# Designing a minibinder against the flagellar chaperone FliS

A tryptophan, the only one in the target, sits among leucines, isoleucines and tyrosines on the largely helical surface this minibinder is modelled to cover. The target is FliS, a flagellar export chaperone from an unclassified Marinobacterium.

Target sequence: MFLAQRALHNYNTIDTDAKASFATPYQLTQMLFAGAMKSLALVPVLMERKEFATCAKEVTRSVGIINGLRESLDLSQGELAENLYELYSYMTREIVRAHREKDPEAVRKVRALLAEIDEAWNQIPIELRG

Starting binder, 79 residues: DDEEDVSEADAELIEAFRAVMKDKLSSNPKNHPFLEALARAQSGNLSEKEREALALLLQPDSDSLSDEEEEEILEEEER

Predicted complex (target, then binder):
Amino acid sequence: MFLAQRALHNYNTIDTDAKASFATPYQLTQMLFAGAMKSLALVPVLMERKEFATCAKEVTRSVGIINGLRESLDLSQGELAENLYELYSYMTREIVRAHREKDPEAVRKVRALLAEIDEAWNQIPIELRG
Amino acid sequence: DDEEDVSEADAELIEAFRAVMKDKLSSNPKNHPFLEALARAQSGNLSEKEREALALLLQPDSDSLSDEEEEEILEEEER
């Protein structure tokens, strides 16, 4: 029991660090989209079940990831980068509002918008992936 | 009651973005210039230090939901 608990902790820490060390910028971004979308899929159900402490943790995780995506943008690349920055800013504002007002449908709509960007990301040809 | 939670500017931005995405992805799935612009905008400027910081956002903590609990919730949401 004690050894199993220690092994699980080491596995999670080592695995995450190893994946980050070898992930390309493309792969890391793909993982960030997936992580944010997973947290946002959990939030509406947690709200409806009134599991507010766990819900707040998932909201914080999703907002943190989306802020990371926003701050990683290269605004010198032009209008698409500026538009993405505004979209991510809208998403974090709306997630926080939806959480505060217990509005699970708004969270679903934000997740659907994020999924559109993720879908485009997944269509990038391999020769353009970093 | 008549509060502008989603500003008219935000609503117009979302609608315009969705129109662009639908046009670029459905009519020309190999729209190289658009996809190249997306790649440059979103990941073309990531330093190793920035990647490490972002990767930490993906790290599970000790009191997060179990994999089984997450799977159950995700299945409920997909229904």
């Amino acid at each position: 029991m004690f050894l199993a608990q220690r092994a699980l902790h080491n596995y999670n820490t080592i695995d995450t660090d190893a994946k980050a060390s070898f992930a390309t910028p493309y792969q890391l971004t793909q993982m960030l989209f997936a992580g944010a979308m997973k947290s946002l899929a959990l939030v509406p159900v947690l709200m409806e079940r009134k599991e507010f402490a766990t819900c707040a943790k998932e909201v914080t995780r999703s907002v943190g990831i989306i802020n990371g995506l926003r701050e990683s943008l290269d605004l010198s690349q032009g209008e698409l980068a500026e538009n993405l920055y505004e979209l991510y800013s809208y998403m974090t504002r709306e997630i926080v509002r939806a959480h505060r007002e217990k509005d699970p449908e708004a969270v679903r709509k934000v997740r659907a918008l994020l999924a559109e960007i993720d879908e485009a990301w997944n269509q990038i040809p391999i020769e353009l992936r970093g | 009651d008549d509060e502008e939670d989603v500003s008219e500017a935000d609503a117009e931005l979302i609608e315009a973005f969705r129109a662009v995405m639908k046009d670029k992805l459905s009519s020309n799935p190999k729209n190289h210039p658009f996809l190249e612009a997306l790649a440059r905008a979103q990941s073309g400027n990531l330093s190793e230090k920035e990647r490490e910081a972002l990767a930490l956002l993906l790290q599970p903590d000790s009191d997060s939901l179990s994999d089984e609990e997450e799977e159950e919730i995700l299945e409920e949401e997909e229904r």

All structures and effects described here come from computational prediction, and real binding may differ.

Binder helices 1 and 2 lie across the region around that tryptophan, W121. Helix 3 rests by target L32 and I65, and helix 4 by target L42 and V45. Each design is made from the best one so far, called the parent.

Design 1. R40H + E70N. Binder R40 rests against target Q77, while E70 forms a salt bridge with target K38 and touches L42. Predicted affinity is lower than the parent's. H40 still meets Q77, but N70 only grazes K38 and L42. The short, neutral asparagine may lack the reach needed here, though either edit could be responsible.

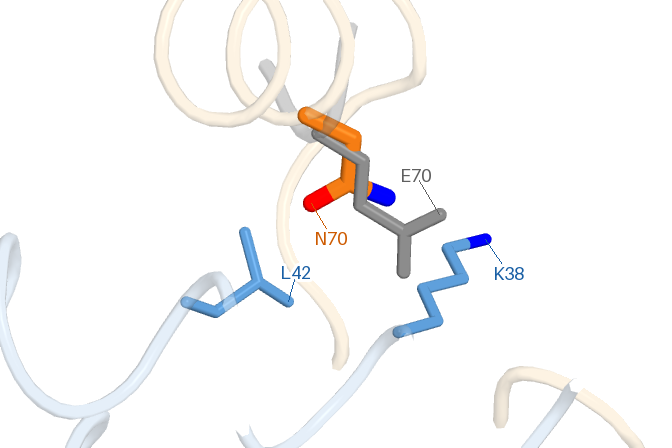
E70N beside target K38 and L42, with the old side chain gray, the new one orange and target residues blue. Only one of the repeated predictions is pictured each time, with dashes for its possible hydrogen bonds; the discussion ignores those that don't recur across predictions.

Design 2. F17L + A55P. Binder F17 nestles among target L87, L113 and I117, and A55 just brushes target A20. The predicted consequence for complex formation is a loss. L17 keeps only a faint contact with I117, while P55 presses on target A20 and L28. Leucine probably underfills the space the ring occupied, and proline may strain helix 3.

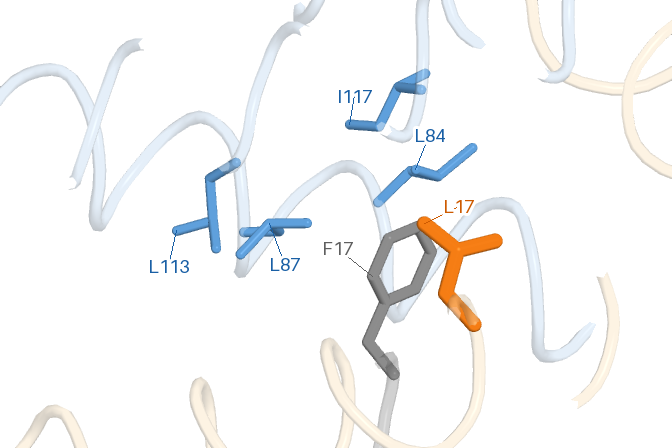
F17L with target L84, L87, L113 and I117.

Design 3. R18P + L58W. Binder R18 pairs with target E116, and L58 sits against target M31 and L32. Against FliS, these edits are expected to make a worse binder. P18 touches target L113 instead, W58 moves over to target T16, and binder D10 loses its salt bridge to target R93. Proline likely disturbs helix 1, and tryptophan seems too large for the leucine's seat.

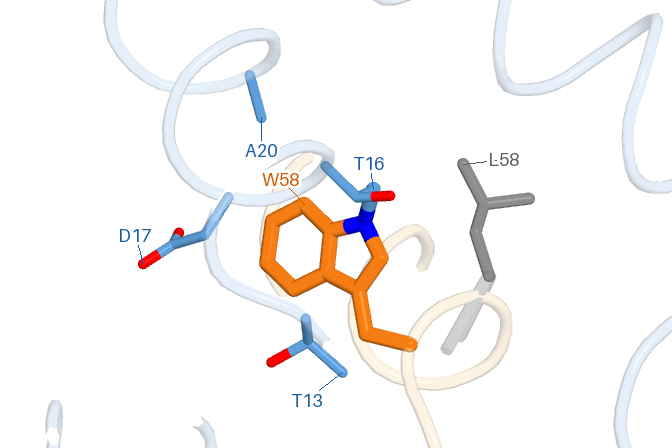
L58W near target T13, T16, D17 and A20, with the old binder laid onto the new pose.

Design 4. A55R + E77R. Binder A55 lightly touches target A20, while E77 lies against target A41 and V45 and forms a salt bridge with R108. This variant's computed affinity falls below the parent's. R55 leans on A20, and R77 keeps V45 but loses the bridge and approaches target R111. Putting a positive charge near these target arginines is a plausible cost.

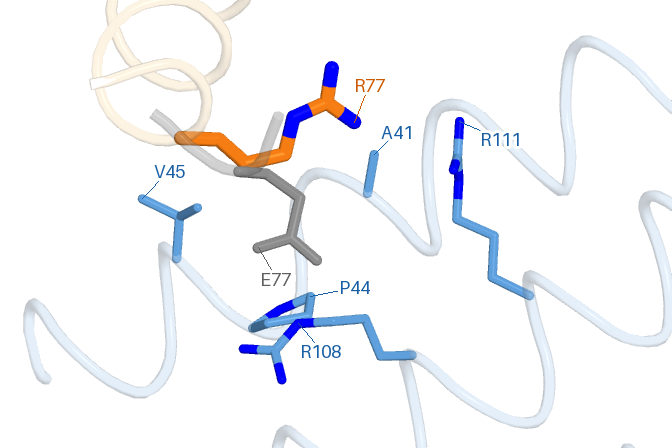
E77R with target A41, V45, R108 and R111.

Design 5. L54R + E77D. Binder L54 covers target L32 and G68, and E77 pairs with target R108. Complex formation is predicted to suffer. D77 preserves the salt bridge, but R54 leaves the leucine's site to hydrogen bond with the backbone of target A20 and S21. Those polar contacts may not repay the lost hydrophobic packing.

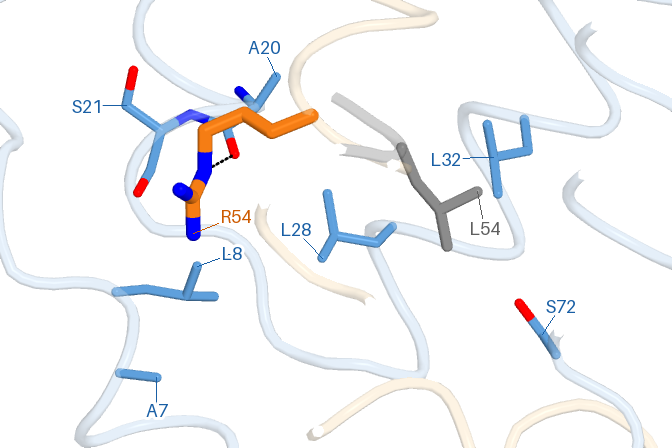
L54R with target A20, S21, L28 and L32.

Design 6. A41L + L58W. Binder A41 touches target A81 and shares a backbone hydrogen bond with D74, while L58 contacts target M31 and L32. The pair makes for a far worse binder in the prediction. The binder can no longer be placed reliably, so there are no new contacts to read. L58W was also in design 3, where the drop was smaller, which hints that leucine crowds the close approach at position 41.

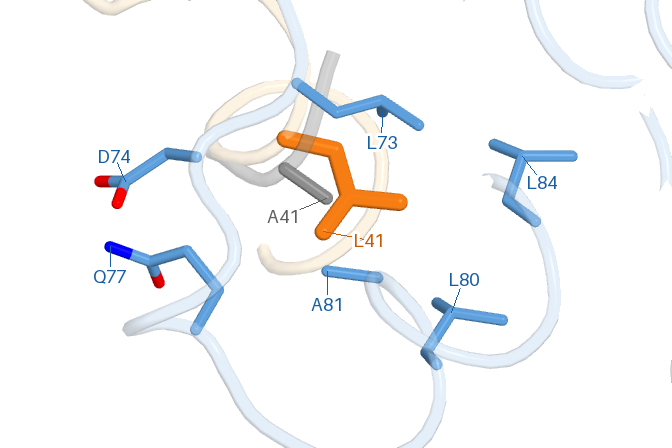
A41L with target D74, Q77, L80 and A81.

Design 7. L46N + D67P. Binder L46, in a loop, lies against target S72, and D67 has no lasting contact with the target. Modelled affinity is lower than for the parent. N46 keeps S72 and P67 gains no steady partner. Along helix 3, binder E50 gains a hydrogen bond to target T29, while L54 and L58 lose target G68 and M31 respectively. The cost may lie in an indirect shift of that helix.

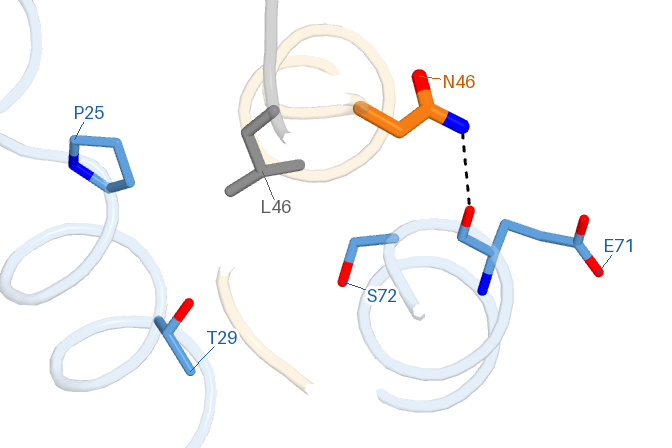
L46N with target P25, T29, E71 and S72.

Design 8. Q59N + E70Q. Binder Q59 skims target T13, T16 and R61, while E70 pairs with target K38 but also sits near the like charge of E58. The edits make no clear difference to predicted complex formation, so the parent stays. N59 grazes R61, and Q70 hydrogen bonds to K38. A charge at position 70 appears dispensable if the side chain still reaches the lysine, which asparagine scarcely did.

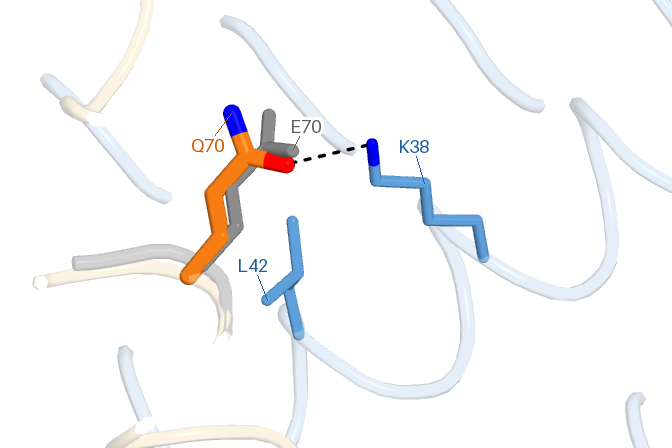
E70Q beside target K38 and L42.

Design 9. A39R + L74E. Binder A39 touches target I124, and L74 rests on target A41 and L42. Against the target, this is modelled as an essentially unchanged binder, and neither edit is kept. R39 spreads across target Y26, W121, I124 and L128, while E74 trades its hydrophobic partners for target K38. A gain at one site may be cancelling a loss at the other.

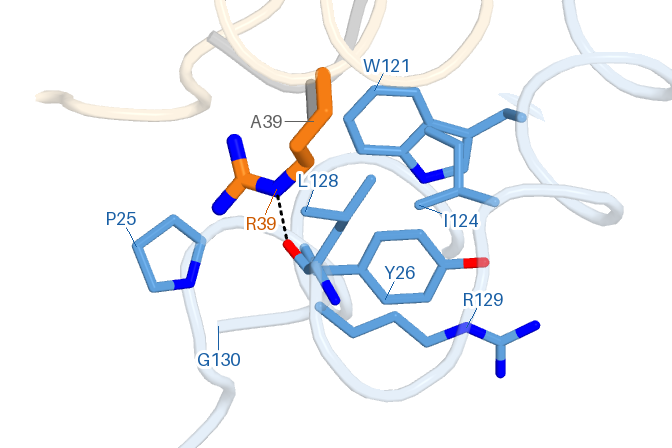
A39R with target Y26, W121, I124 and L128.

Design 10. L58F + E76W. Binder L58 sits on target M31 and L32, and E76 forms a salt bridge with target R49. Expected affinity drops relative to the parent. F58 retains both partners and adds target T16 and I65, while W76 lies on target V45 without the bridge. The missing charge pair could explain the result, as could a tight fit for the larger ring at 58.

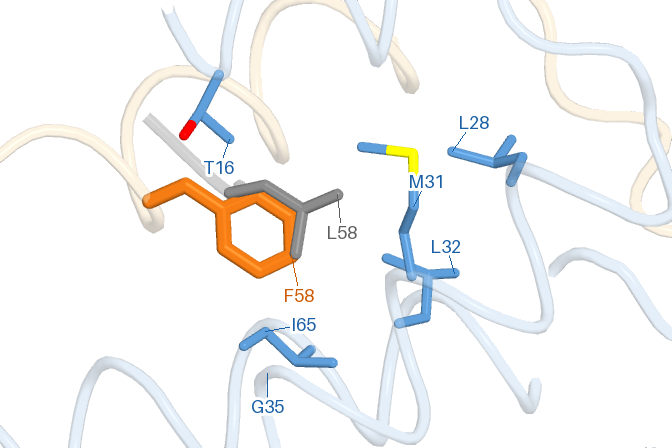
L58F with target T16, M31, L32 and I65.

Design 11. L13I + L65F. Binder L13 contacts target N83, E86 and L87, and L65 contacts target L42 and T54. The computed effect on complex formation is about nil, and the parent is retained. I13 keeps only E86, while F65 meets the same partners as the leucine. Both positions seem to tolerate another hydrophobic shape, unless their effects offset.

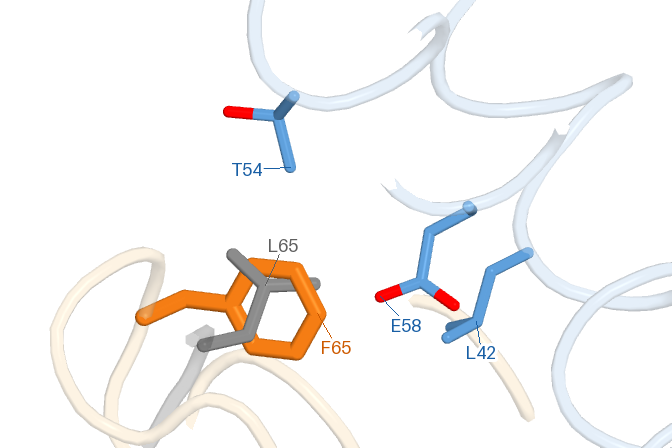
L65F with target L42, T54 and E58.

Design 12. L38M + Q42L. Binder L38 lies against target A120, W121 and I124. Binder Q42 tucks beside W121 and hydrogen bonds to target S72, Y88 and the backbone of L69. Together the edits are predicted to make a much worse binder, with no trustworthy arrangement of the complex. Leucine cannot make glutamine's side-chain hydrogen bonds, so Q42L is the likelier cause, although L38M may contribute.

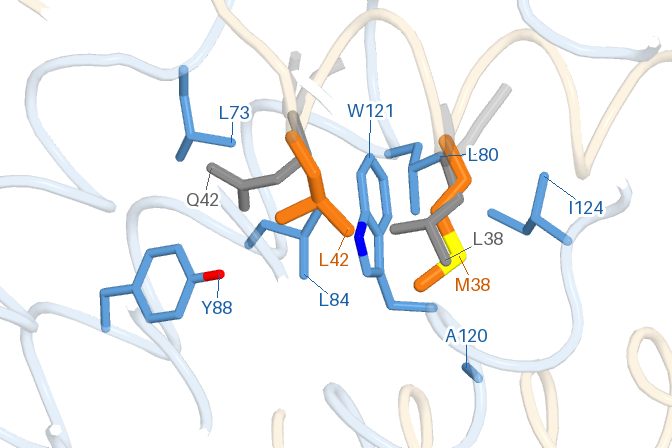
Q42L and L38M with target L73, Y88, A120, W121 and I124.

Design 13. A39L + I73L. Binder A39 reaches only target I124, and I73 sits on target L42, V45 and L46. Predicted affinity is higher, and this design becomes the parent. L39 now spans target W121, I124 and L128, and binder L73 adds target R49 to the old contacts. Fuller coverage of nonpolar surface probably helps, though the credit cannot be divided between the edits.

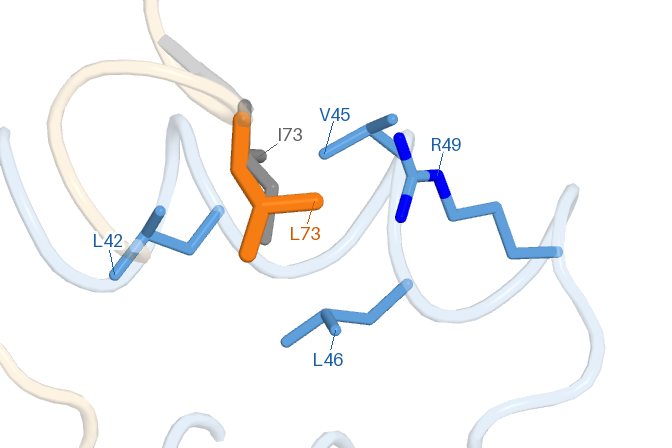
I73L with target L42, V45, L46 and R49.

Design 14. M21L + E50V. In the new parent, binder M21 touches target A120, and E50 has no consistent partner on the target. The modelled result for complex formation is a loss. L21 shifts to target E116, V50 brushes target S72, and binder F17 loses target L113. Branched leucine may fit less well than flexible methionine, or valine may weaken helix 3.

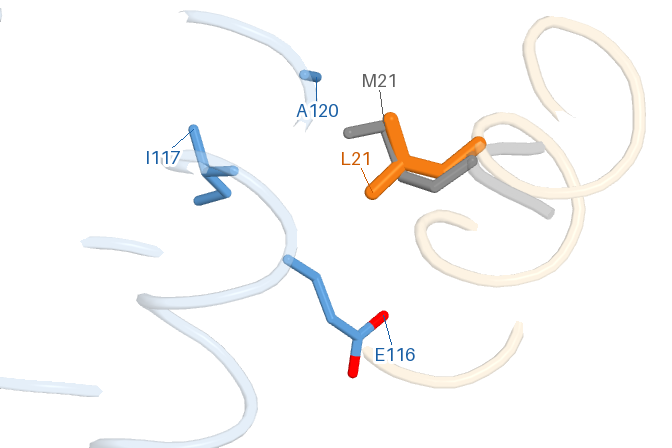
M21L with target E116, I117 and A120.

Design 15. A53G + L57A. Binder A53 makes no stable target contact, while L57 leans on target I65. These edits are expected to make a far worse binder for FliS. G53 gains no partner, and A57 hardly reaches target R61 and I65. Trimming the leucine likely removes useful hydrophobic packing, while glycine may loosen the same helix.

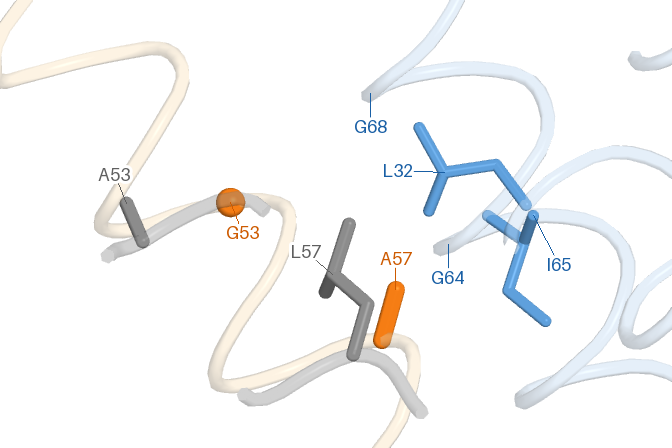
L57A and A53G with target L32, G64, I65 and G68.

Design 16. R18H + N45F. Binder R18 forms a salt bridge with target E116, and N45 touches target D74. Computed affinity is similar to the parent's, so the edits are set aside. H18 hydrogen bonds to E116 and touches target L113, while F45 only skims target E71 and S72. As at position 70, a hydrogen bond seems able to stand in for a salt bridge.

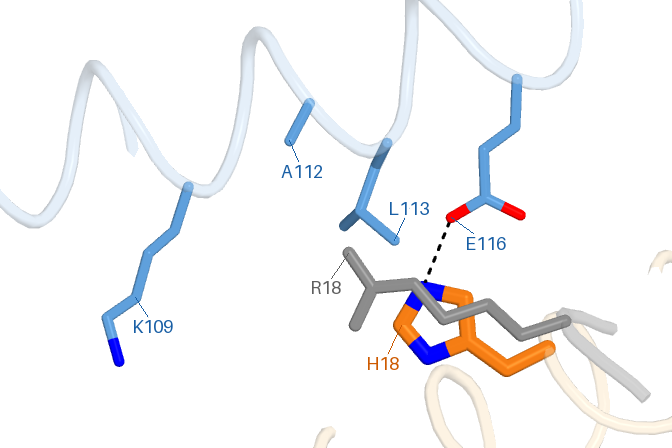
R18H with target K109, A112, L113 and E116.

Design 17. N31K + L38F. Binder N31 has no persistent target contact, and L38 in this parent meets target L80, A120 and W121. The predicted consequence for complex formation is a gain, and both edits pass into the parent. K31 hydrogen bonds to target Q123, while F38 keeps A120 and W121 and reaches target L84 and I117. The ring probably fills this hydrophobic space better, though the new hydrogen bond may matter too.

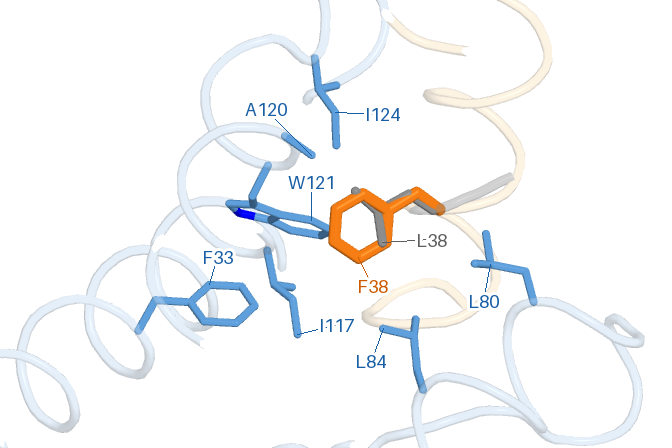
L38F with target L84, I117, A120 and W121.

Design 18. R40K + E50V. Binder R40 now hydrogen bonds to target Q77 as well as lying against it, and E50 still lacks a regular target partner. Predicted affinity is lower than the parent's. K40 touches Q77 without the hydrogen bond, and V50 grazes target S72. The lost bond may be the reason, but E50V also appeared in design 14 and could underlie both declines.

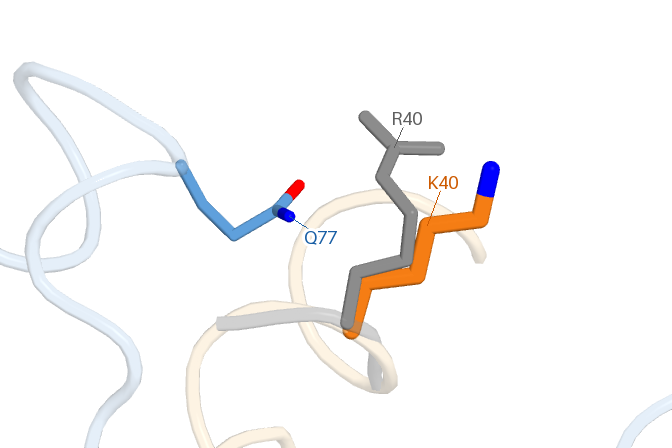
R40K beside target Q77.

The best design overall is design 17, which carries N31K + L38F + A39L + I73L. It is predicted to bind far better than the starting design, and its interface is modelled with confidence.

Final binder: DDEEDVSEADAELIEAFRAVMKDKLSSNPKKHPFLEAFLRAQSGNLSEKEREALALLLQPDSDSLSDEEEEELLEEEER

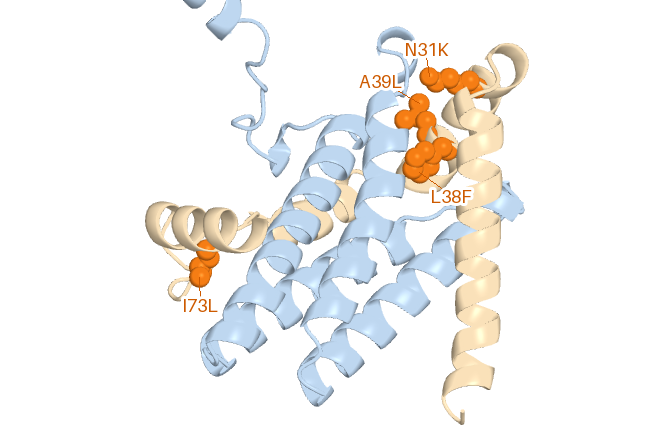
The whole final complex, with the target pale blue, the binder pale orange and side chains that differ from the start as orange spheres.

So what does FliS want from a binder? The predictions favor generous hydrophobic packing around target W121, supplied here by phenylalanine at binder position 38 and leucine at 39, with binder K31 reaching target Q123 nearby. On the same helix they favor a small residue at 41, a glutamine at 42 to bond with target Y88 and the L69 backbone, and arginine at 40 facing target Q77. Edits always came in pairs, so each of these preferences is an inference.

Elsewhere the predictions favor binder F17 against target L87 and I117, and leucines at 54, 57 and 58 over the patch formed by target M31, L32 and I65. On helix 4, leucines at 73 and 74 cover the area around target L42, while acidic residues at 76 and 77 pair with target R49 and R108. Binder positions 18 and 70 appear to accept either a salt bridge or a hydrogen bond.

The changes to avoid are those that accompanied the largest predicted losses: added bulk at 41, a nonpolar side chain at 42, and a trimmed 57 together with glycine in its helix. The predictions also disfavor designs with proline in a helix, an aromatic ring at 58, valine at 50, or arginine at 54 or 77.